# Fitting a helical minibinder to ArdA

The target is the antirestriction protein ArdA from Providencia, possibly a single domain of it: MRITATASPCLKSGMISVFITNLGKYNEGELVGEWLELPATSKEIEQCLMRIGIDGIHYEEYFLTDYESSIDGLSSYISEYSLLDELNELATRLAMLSPDEIDLYQAAIEIGSS

Our starting binder has 67 residues: DNKESEEELIEKLKEAIKRMKKIIEESDSDKDRIKFLLILIDIVIVFFKILKKMEEEEEEKRKKEEN

The two are predicted to dock like this:
């Protein structure tokens, strides 16, 4: 697949982006990880984990060392220990909202922040 | 009348969200934080439907008063 997108696919499939990091490698002093855009299929998640060395044998655990969202304020609810499956469900639900519903969601997240 | 009802509904929603945020701030659970964000989606969907219905009713009233 050629990635020369002139449109921004991030808004459609990148509601939440996480940098998934191999915990074992991190404890060994190496930063091994990659960005994953959510929502993602189970296969995409599995392939991402394999690429960063999560093999279920020597390296079994990941954690998140960075995270972004197109929805301002949402990333403040994400942490190193947030589960990919739960974030993926959230991203899937957000991707189904209309633009007007997204605007309202953004406003709701900001209630009490200023 | 709908304007007063809408303002009251918005204020109740804001208060409920503030209370949930306070509970989440006192919790150490990452699961609770994501659950809050999921619940907020449900709230937004329902609230948008209510606002849309109230606006339709206000528009109908306005058209009747103009005639």
């Amino acid at each position: 697949m050629r990635i020369t997108a002139t449109a921004s696919p991030c808004l459609k499939s990148g509601m939440i982006s996480v940098f998934i990091t191999n915990l074992g490698k991190y404890n060994e002093g190496e930063l091994v990880g990659e960005w994953l855009e959510l929502p993602a299929t189970s296969k995409e998640i599995e392939q991402c984990l394999m690429r960063i060395g999560i093999d279920g044998i020597h390296y079994e655990e990941y954690f998140l060392t960075d995270y972004e969202s197109s929805i301002d304020g949402l990333s403040s609810y994400i942490s190193e220990y947030s589960l990919l499956d739960e974030l993926n469900e959230l991203a899937t639900r957000l991707a189904m909202l209309s633009p007007d519903e997204i605007d309202l969601y953004q406003a709701a997240i900001e209630i009490g922040s200023s | 009348d709908n304007k007063e009802s809408e303002e009251e509904l918005i204020e109740k929603l804001k208060e409920a969200i503030k209370r949930m945020k306070k509970i989440i701030e006192e919790s150490d659970s990452d699961k609770d934080r994501i659950k809050f964000l999921l619940i907020l989606i449900d709230i937004v969907i329902v609230f948008f439907k209510i606002l849309k219905k109230m606006e339709e009713e206000e528009e109908e009233k306005r058209k009747k008063e103009e005639n």

The site is largely helical. It offers nonpolar side chains, including Leu74, Leu90, Leu94, Leu97, Leu104 and Ile111, along with Tyr77, Tyr105 and charged residues such as Glu86, Arg93 and Glu101. The binder lays its second helix across this surface, while its first helix meets the target around Ala108 to Ile111.

Every structure and every shift in binding you will hear about comes from computation, with no measurement to confirm it. Each variant mutates the incumbent, the best design so far, and is compared with it. Mutated residues always belong to the binder, and their contact partners to ArdA.

## Lys31 to Arg, Leu40 to Phe, Val44 to Ile, Phe48 to Ile

We begin on the second helix. Lys31 grazes Glu86, and Leu40 rests on Tyr105, Ala108 and Ile109. Val44 and Phe48 share Glu101 and Leu104, with Val44 also touching Tyr105 and Phe48 touching Asp100.

Predicted affinity falls sharply. Arg31 finds Leu83 and Ile44 keeps the valine's partners, but Phe40 loses Ala108 and Ile48 loses Asp100. The new shapes may sit less snugly against the target.

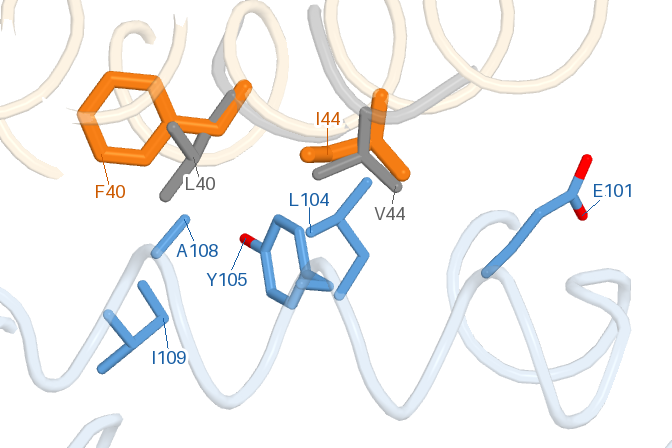
Val44 to Ile and Leu40 to Phe near Leu104, Tyr105 and Ile109, with old side chains gray, new ones orange and target residues blue. Throughout, dashed lines are the polar contacts of just the one model drawn; the discussion ignores those that don't recur across predictions.

## Lys31 to Met, Ile41 to Gln, Val44 to Ala, Ile45 to Leu

Alongside the changes at Lys31 and Val44, this variant replaces Ile41, which nestles among Arg93, Leu94, Leu97 and Tyr105, and Ile45, which touches Leu97.

The set is predicted to be very damaging. Gln41 hydrogen-bonds to the Arg93 backbone but loses Leu94, and Ala44 retains only Leu104. Leu45 adds Glu101, while Met31 stays marginal. A new hydrogen bond probably cannot repay the lost nonpolar packing.

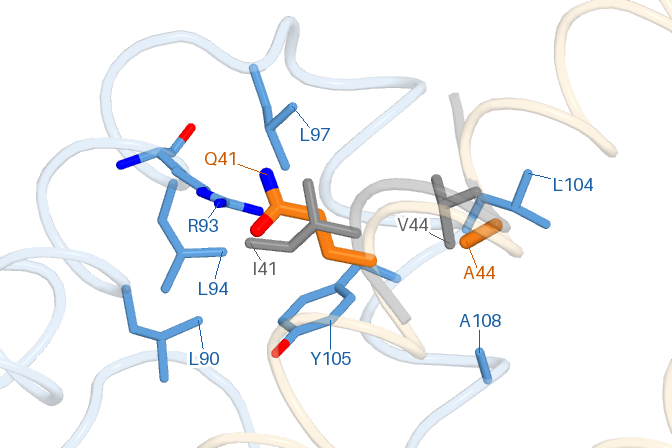
Ile41 to Gln and Val44 to Ala, with Arg93, Leu94, Leu97 and Leu104.

## Ile17 to Val, Ile34 to Met, Leu38 to Phe

Ile17, on the first helix, touches Ala108 and Ile111. On the second, Ile34 meets Glu86 and Leu87, and Leu38 meets Glu89 and Leu90.

Predicted affinity rises, and this variant becomes the incumbent. Val17 and Met34 keep the same partners, while Phe38 extends to Arg93. Elsewhere, the binder's Leu13 gains Leu104. The broad ring plausibly covers more target surface, though we cannot credit any one mutation.

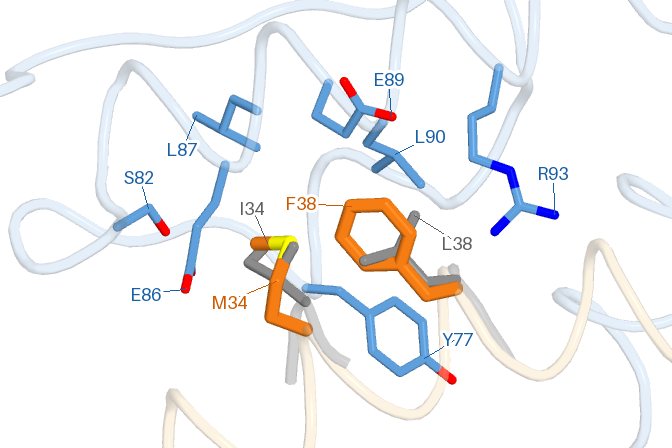
Leu38 to Phe and Ile34 to Met, with Glu86, Leu87, Leu90 and Arg93.

## Lys18 to Arg, Leu37 to Asn, Ile45 to Met

Lys18 leans on Ile111, and Ile45 on Leu97. Leu37 sits among Leu74, Tyr77 and Leu90, and its backbone hydrogen-bonds to Tyr105.

Here predicted affinity drops steeply, and the binder cannot be placed reliably. We have no contacts to inspect, but putting a polar amide in leucine's greasy surroundings is a likely cost.

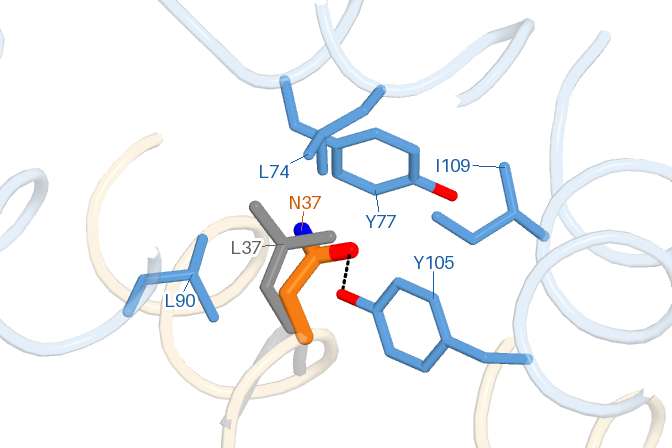
Leu37 to Asn, with Leu74, Tyr77, Leu90 and Tyr105.

## Ile41 to Val, Phe47 to Ala, Phe48 to Ala

Now three side chains shrink: Ile41 in its cluster around Leu94, Phe47 on Leu104, and Phe48 on Asp100, Glu101 and Leu104.

The combination is predicted to be damaging. Val41 no longer reaches Leu94 or Leu97, Ala47 hardly meets Leu104, and Ala48 keeps only Glu101. The likely price is leaving the target's leucines less well covered.

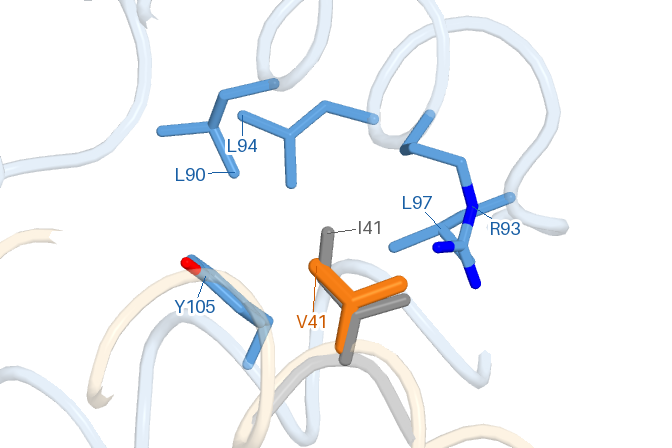
Ile41 to Val, with Arg93, Leu94, Leu97 and Tyr105.

## Lys14 to Gln, Lys18 to Ile, Leu40 to Ala, Phe48 to Met

Both lysines lie against Ile111. In the incumbent, Leu40 touches Tyr105 and Ala108, and Phe48 spans Asp100, Glu101 and Leu104.

We see a large fall in predicted affinity. Gln14 and Ile18 make no lasting contact, Ala40 loses Ala108, and Met48 loses Asp100. The binder's Val17 also disengages, suggesting that the first helix has loosened its hold.

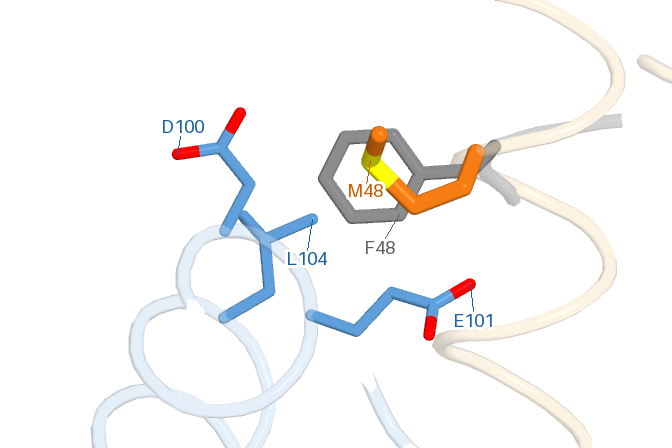
Phe48 to Met, with Asp100, Glu101 and Leu104.

## Lys21 to Val, Asp30 to Ser, Ile41 to Phe

Lys21 hydrogen-bonds to the backbone of Ala108, Ile109 and Ile111, where a target helix ends. Asp30 hydrogen-bonds to Ser79, and Ile41 packs between the leucines and Tyr105.

Together these mutations are predicted to be highly damaging. Val21 only touches Gly112, and Ser30 skims the target. Phe41 loses Tyr105, and the salt bridge from the binder's Asp42 to Arg93 disappears. Valine cannot replace lysine's hydrogen bonds, and the ring at 41 may fit poorly.

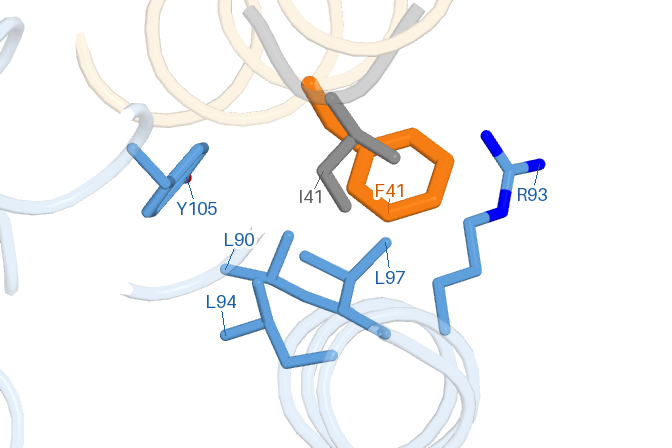
Ile41 to Phe, with Arg93, Leu94, Leu97 and Tyr105.

## Lys21 to Tyr, Phe38 to Trp, Val44 to Lys

Lys21 again starts from its backbone hydrogen bonds. Phe38 covers Glu89, Leu90 and Arg93, while Val44 tucks against Glu101, Leu104 and Tyr105.

Predicted affinity plunges, and no trustworthy arrangement of the complex emerges. All three replacements are larger, so crowding is possible, as is the cost of burying a charge at 44.

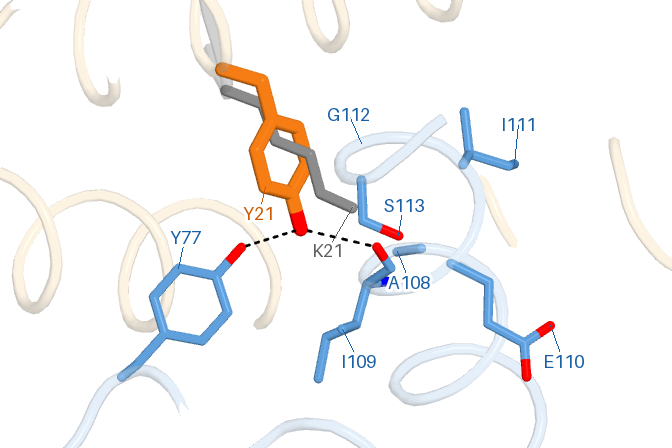
Lys21 to Tyr, with Ala108, Ile109 and Ile111.

## Asp30 to Pro, Leu37 to Val, Ile41 to Leu

Asp30 gives up the side chain that bonds to Ser79. Leu37, on Leu74, Tyr77 and Leu90, and Ile41, beside Leu94, both stay aliphatic.

The predicted loss of affinity is large. Pro30 touches Tyr81, Val37 keeps the same partners, and Leu41 loses Leu94. Leucine and isoleucine differ only in branching, so exact shape may matter here, although proline could also disturb the helix.

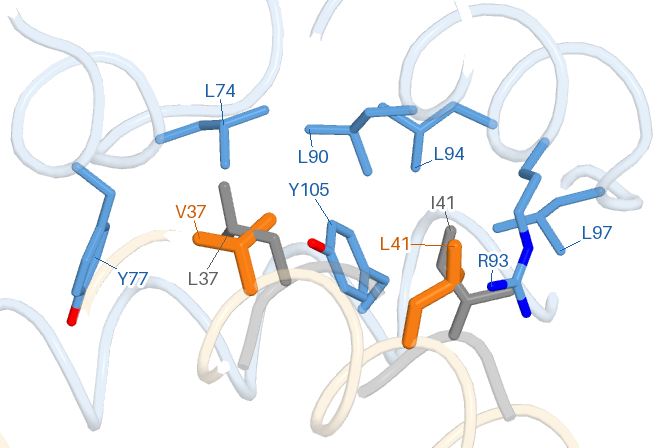
Ile41 to Leu and Leu37 to Val, with Tyr77, Leu90, Leu94 and Tyr105.

## Glu15 to Lys, Val44 to Ala, Phe47 to Ala, Glu60 to Lys

Neither glutamate has a persistent partner on the target. Val44 and Phe47 both press on Leu104.

This variant is predicted to be strongly damaging. Ala44 loses Glu101, Ala47 only brushes Leu104, and the new lysines stay clear. First-helix contacts fade too. Thinner packing around Leu104 is a plausible cause, though the charge reversals may contribute.

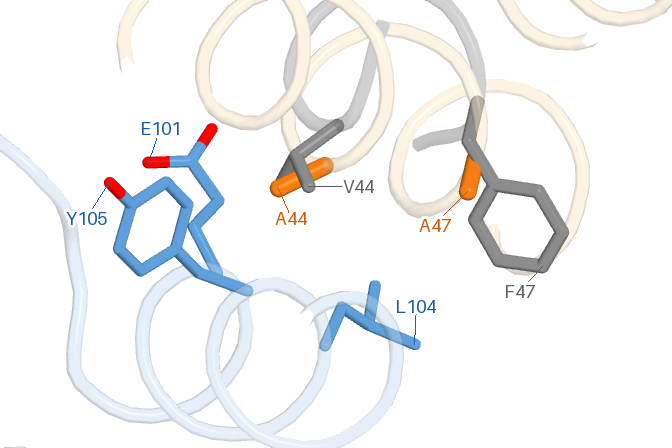
Val44 to Ala and Phe47 to Ala, with Glu101, Leu104 and Tyr105.

## Val17 to Glu, Arg33 to Lys, Met34 to Leu

Val17 faces Ala108 and Ile111, Arg33 lies on Tyr77, and Met34 touches Glu86 and Leu87.

Predicted affinity falls a long way. Lys33 keeps Tyr77, but Leu34 loses Glu86. Glu17 leaves the target, and the binder's Leu13, Lys14 and Lys18 lose their contacts with it. A carboxylate probably suits this nonpolar patch badly.

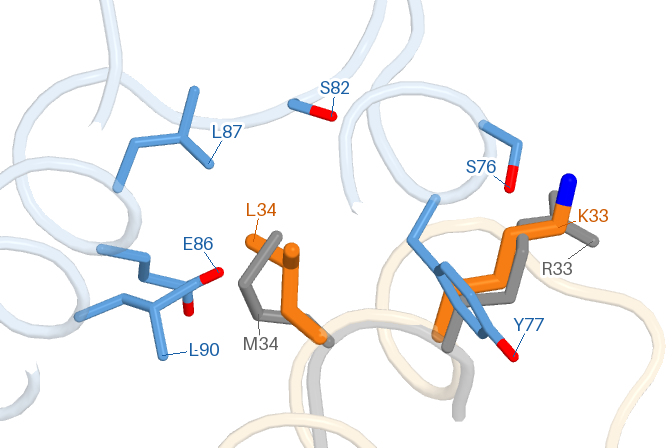
Met34 to Leu and Arg33 to Lys, with Tyr77, Glu86 and Leu87.

## Leu37 to Phe, Asp42 to Glu, Phe48 to Leu

Leu37 occupies the patch of Leu74, Tyr77 and Leu90. Asp42 pairs with Arg93, and Phe48 lies over Asp100, Glu101 and Leu104.

The changes are predicted to be severely damaging. Yet all three positions keep their partners, and Phe37 even adds Ile109. Our clue lies next door, where the binder's Arg33 and Phe36 both lose Tyr77. The bulkier ring may be displacing them.

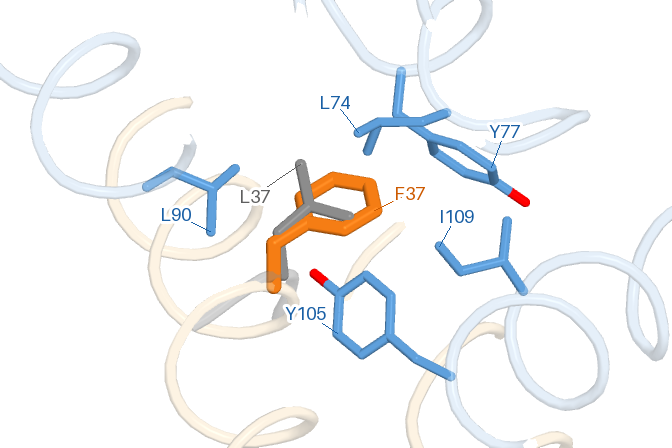
Leu37 to Phe, with Leu74, Tyr77, Leu90 and Ile109.

## Phe36 to Met, Ile41 to Met, Asp42 to Glu, Ile45 to Leu

Phe36 rests on Tyr77, and Asp42 forms its salt bridge with Arg93. Ile41 and Ile45 share Leu97.

Predicted affinity is much lower. Met41 keeps the isoleucine's partners and Leu45 adds Glu101, but Met36 and Glu42 both disengage. Losing the aromatic contact and the salt bridge may explain it. Glu42 held that bridge in the previous variant, so its behavior seems to depend on context.

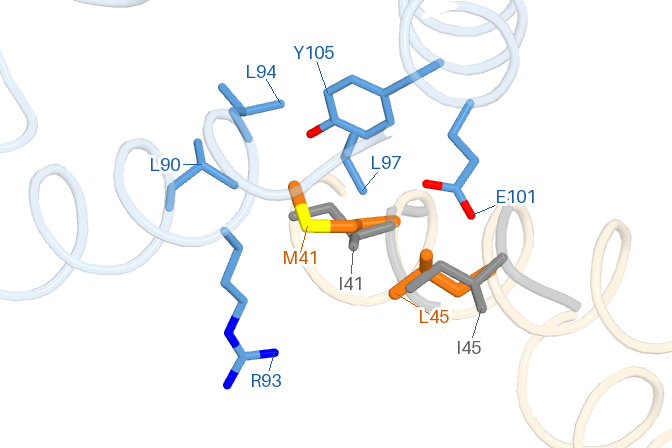
Ile41 to Met and Ile45 to Leu, with Arg93, Leu94, Leu97 and Glu101.

## Leu13 to Phe, Arg33 to Ile, Phe47 to Tyr, Lys53 to Ala

Leu13 and Phe47 reach Leu104 from different helices. Arg33 lies on Tyr77, and Lys53 has no regular partner.

This set is predicted to be advantageous, giving us a new incumbent. Phe13 spans Leu104 and Ala108, Ile33 keeps Tyr77, Tyr47 keeps Leu104, and Ala53 stays clear. The binder's Leu40 regains Ile109, while its Asp30 loses the bond to Ser79. Fuller nonpolar coverage is a reasonable explanation, but no mutation is tested alone.

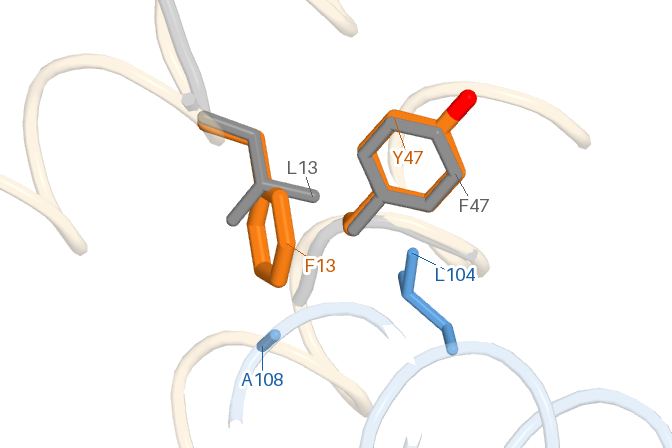
Leu13 to Phe and Phe47 to Tyr, with Leu104 and Ala108.

## Asp30 to Glu, Val44 to Ala, Ile45 to Gln

Asp30 now only skims Ser79 and Tyr81. Val44 still meets Glu101, Leu104 and Tyr105, and Ile45 meets Leu97.

Predicted affinity falls. Glu30 packs against Tyr81 and hydrogen-bonds to Ser82, and Gln45 keeps Leu97. However, Ala44 loses Glu101, and the binder's Lys21 trades its backbone bonds for one to Gly112. The gain at the edge apparently fails to offset these changes.

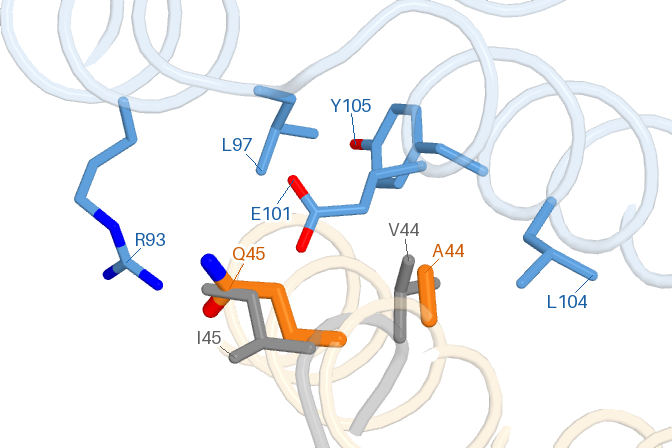
Val44 to Ala and Ile45 to Gln, with Leu97, Glu101, Leu104 and Tyr105.

## Phe13 to Tyr, Met34 to Phe, Leu37 to Ile, Tyr47 to His

Phe13 and Tyr47 flank Leu104. Met34 now touches Glu86, Leu87 and Leu90, sharing the last with Leu37.

Predicted affinity collapses, leaving the binding geometry uncertain. Contacts cannot tell us why. More polar rings beside Leu104, or stiffer shapes beside Leu90, could be responsible.

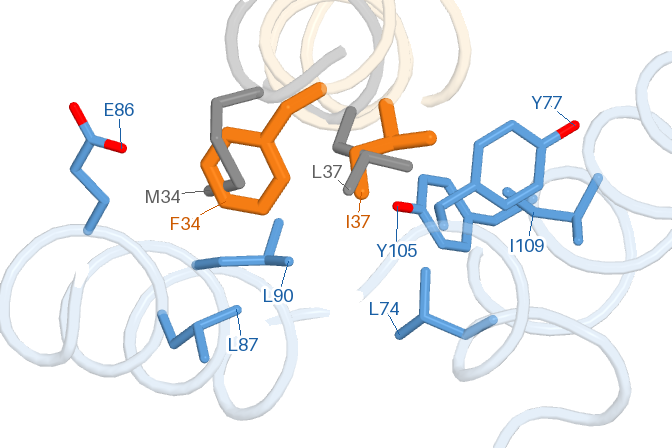
Leu37 to Ile and Met34 to Phe, with Leu74, Tyr77, Leu87 and Leu90.

## Lys18 to Leu, Asp30 to Glu, Tyr47 to Ala

Lys18 touches Ile111, Asp30 hovers near Ser79 and Tyr81, and Tyr47 covers Leu104.

The result is predicted to be damaging. Leu18 keeps Ile111 and Glu30 again bonds to Ser82, but Ala47 scarcely reaches Leu104. Every variant with alanine at 47 fares worse, which suggests the ring is useful.

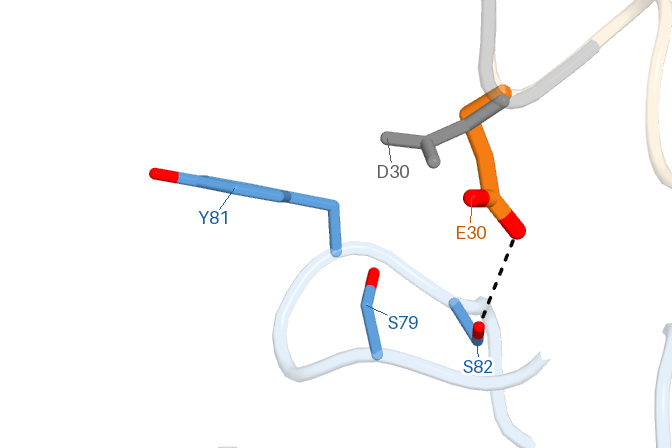
Asp30 to Glu, with Ser79, Tyr81 and Ser82.

## The resulting design and what ArdA asks of it

The best design carries Ile17 to Val, Ile34 to Met and Leu38 to Phe, followed by Leu13 to Phe, Arg33 to Ile, Phe47 to Tyr and Lys53 to Ala. Its predicted affinity exceeds the start's, and its interface is modelled with confidence.

Here is its sequence: DNKESEEELIEKFKEAVKRMKKIIEESDSDKDIMKFLFILIDIVIVYFKILKAMEEEEEEKRKKEEN

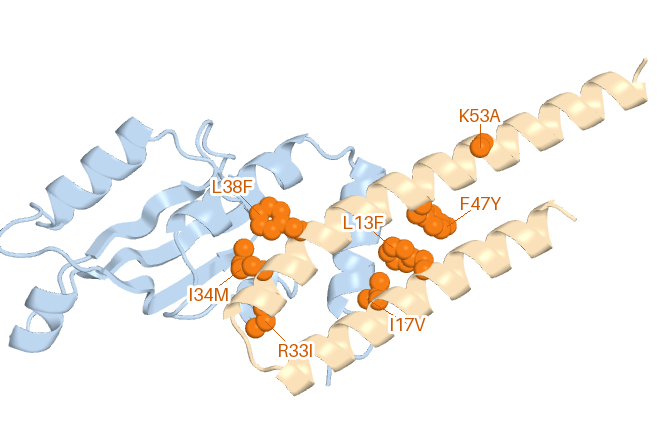
The whole final complex, with the target pale blue, the binder pale orange and side chains that differ from the start as orange spheres.

So what do the predictions favor? Since mutations came in groups, we are reading patterns. The center is a closely fitted aliphatic stripe on the binder: Leu37 against the target's Leu74, Tyr77 and Leu90, Ile41 against Leu94 and Leu97, and Leu40 and Val44 against Tyr105. Every variant that alters this stripe fares worse, even when the replacements are chemically similar.

Around it, the predictions favor aromatic rings at binder positions 13, 47 and 48 over the target's Leu104, at 36 on Tyr77, and at 38 beside Leu90. Methionine suits position 34, and small nonpolar valine suits 17. Among polar contacts, they favor keeping Lys21 on the target backbone and Asp42 paired with Arg93.

They disfavor charges or amides in the nonpolar patches, extra bulk in the central stripe, and trimming its residues or the surrounding rings to alanine. Above all, they favor preserving close nonpolar packing over trading it for a new hydrogen bond.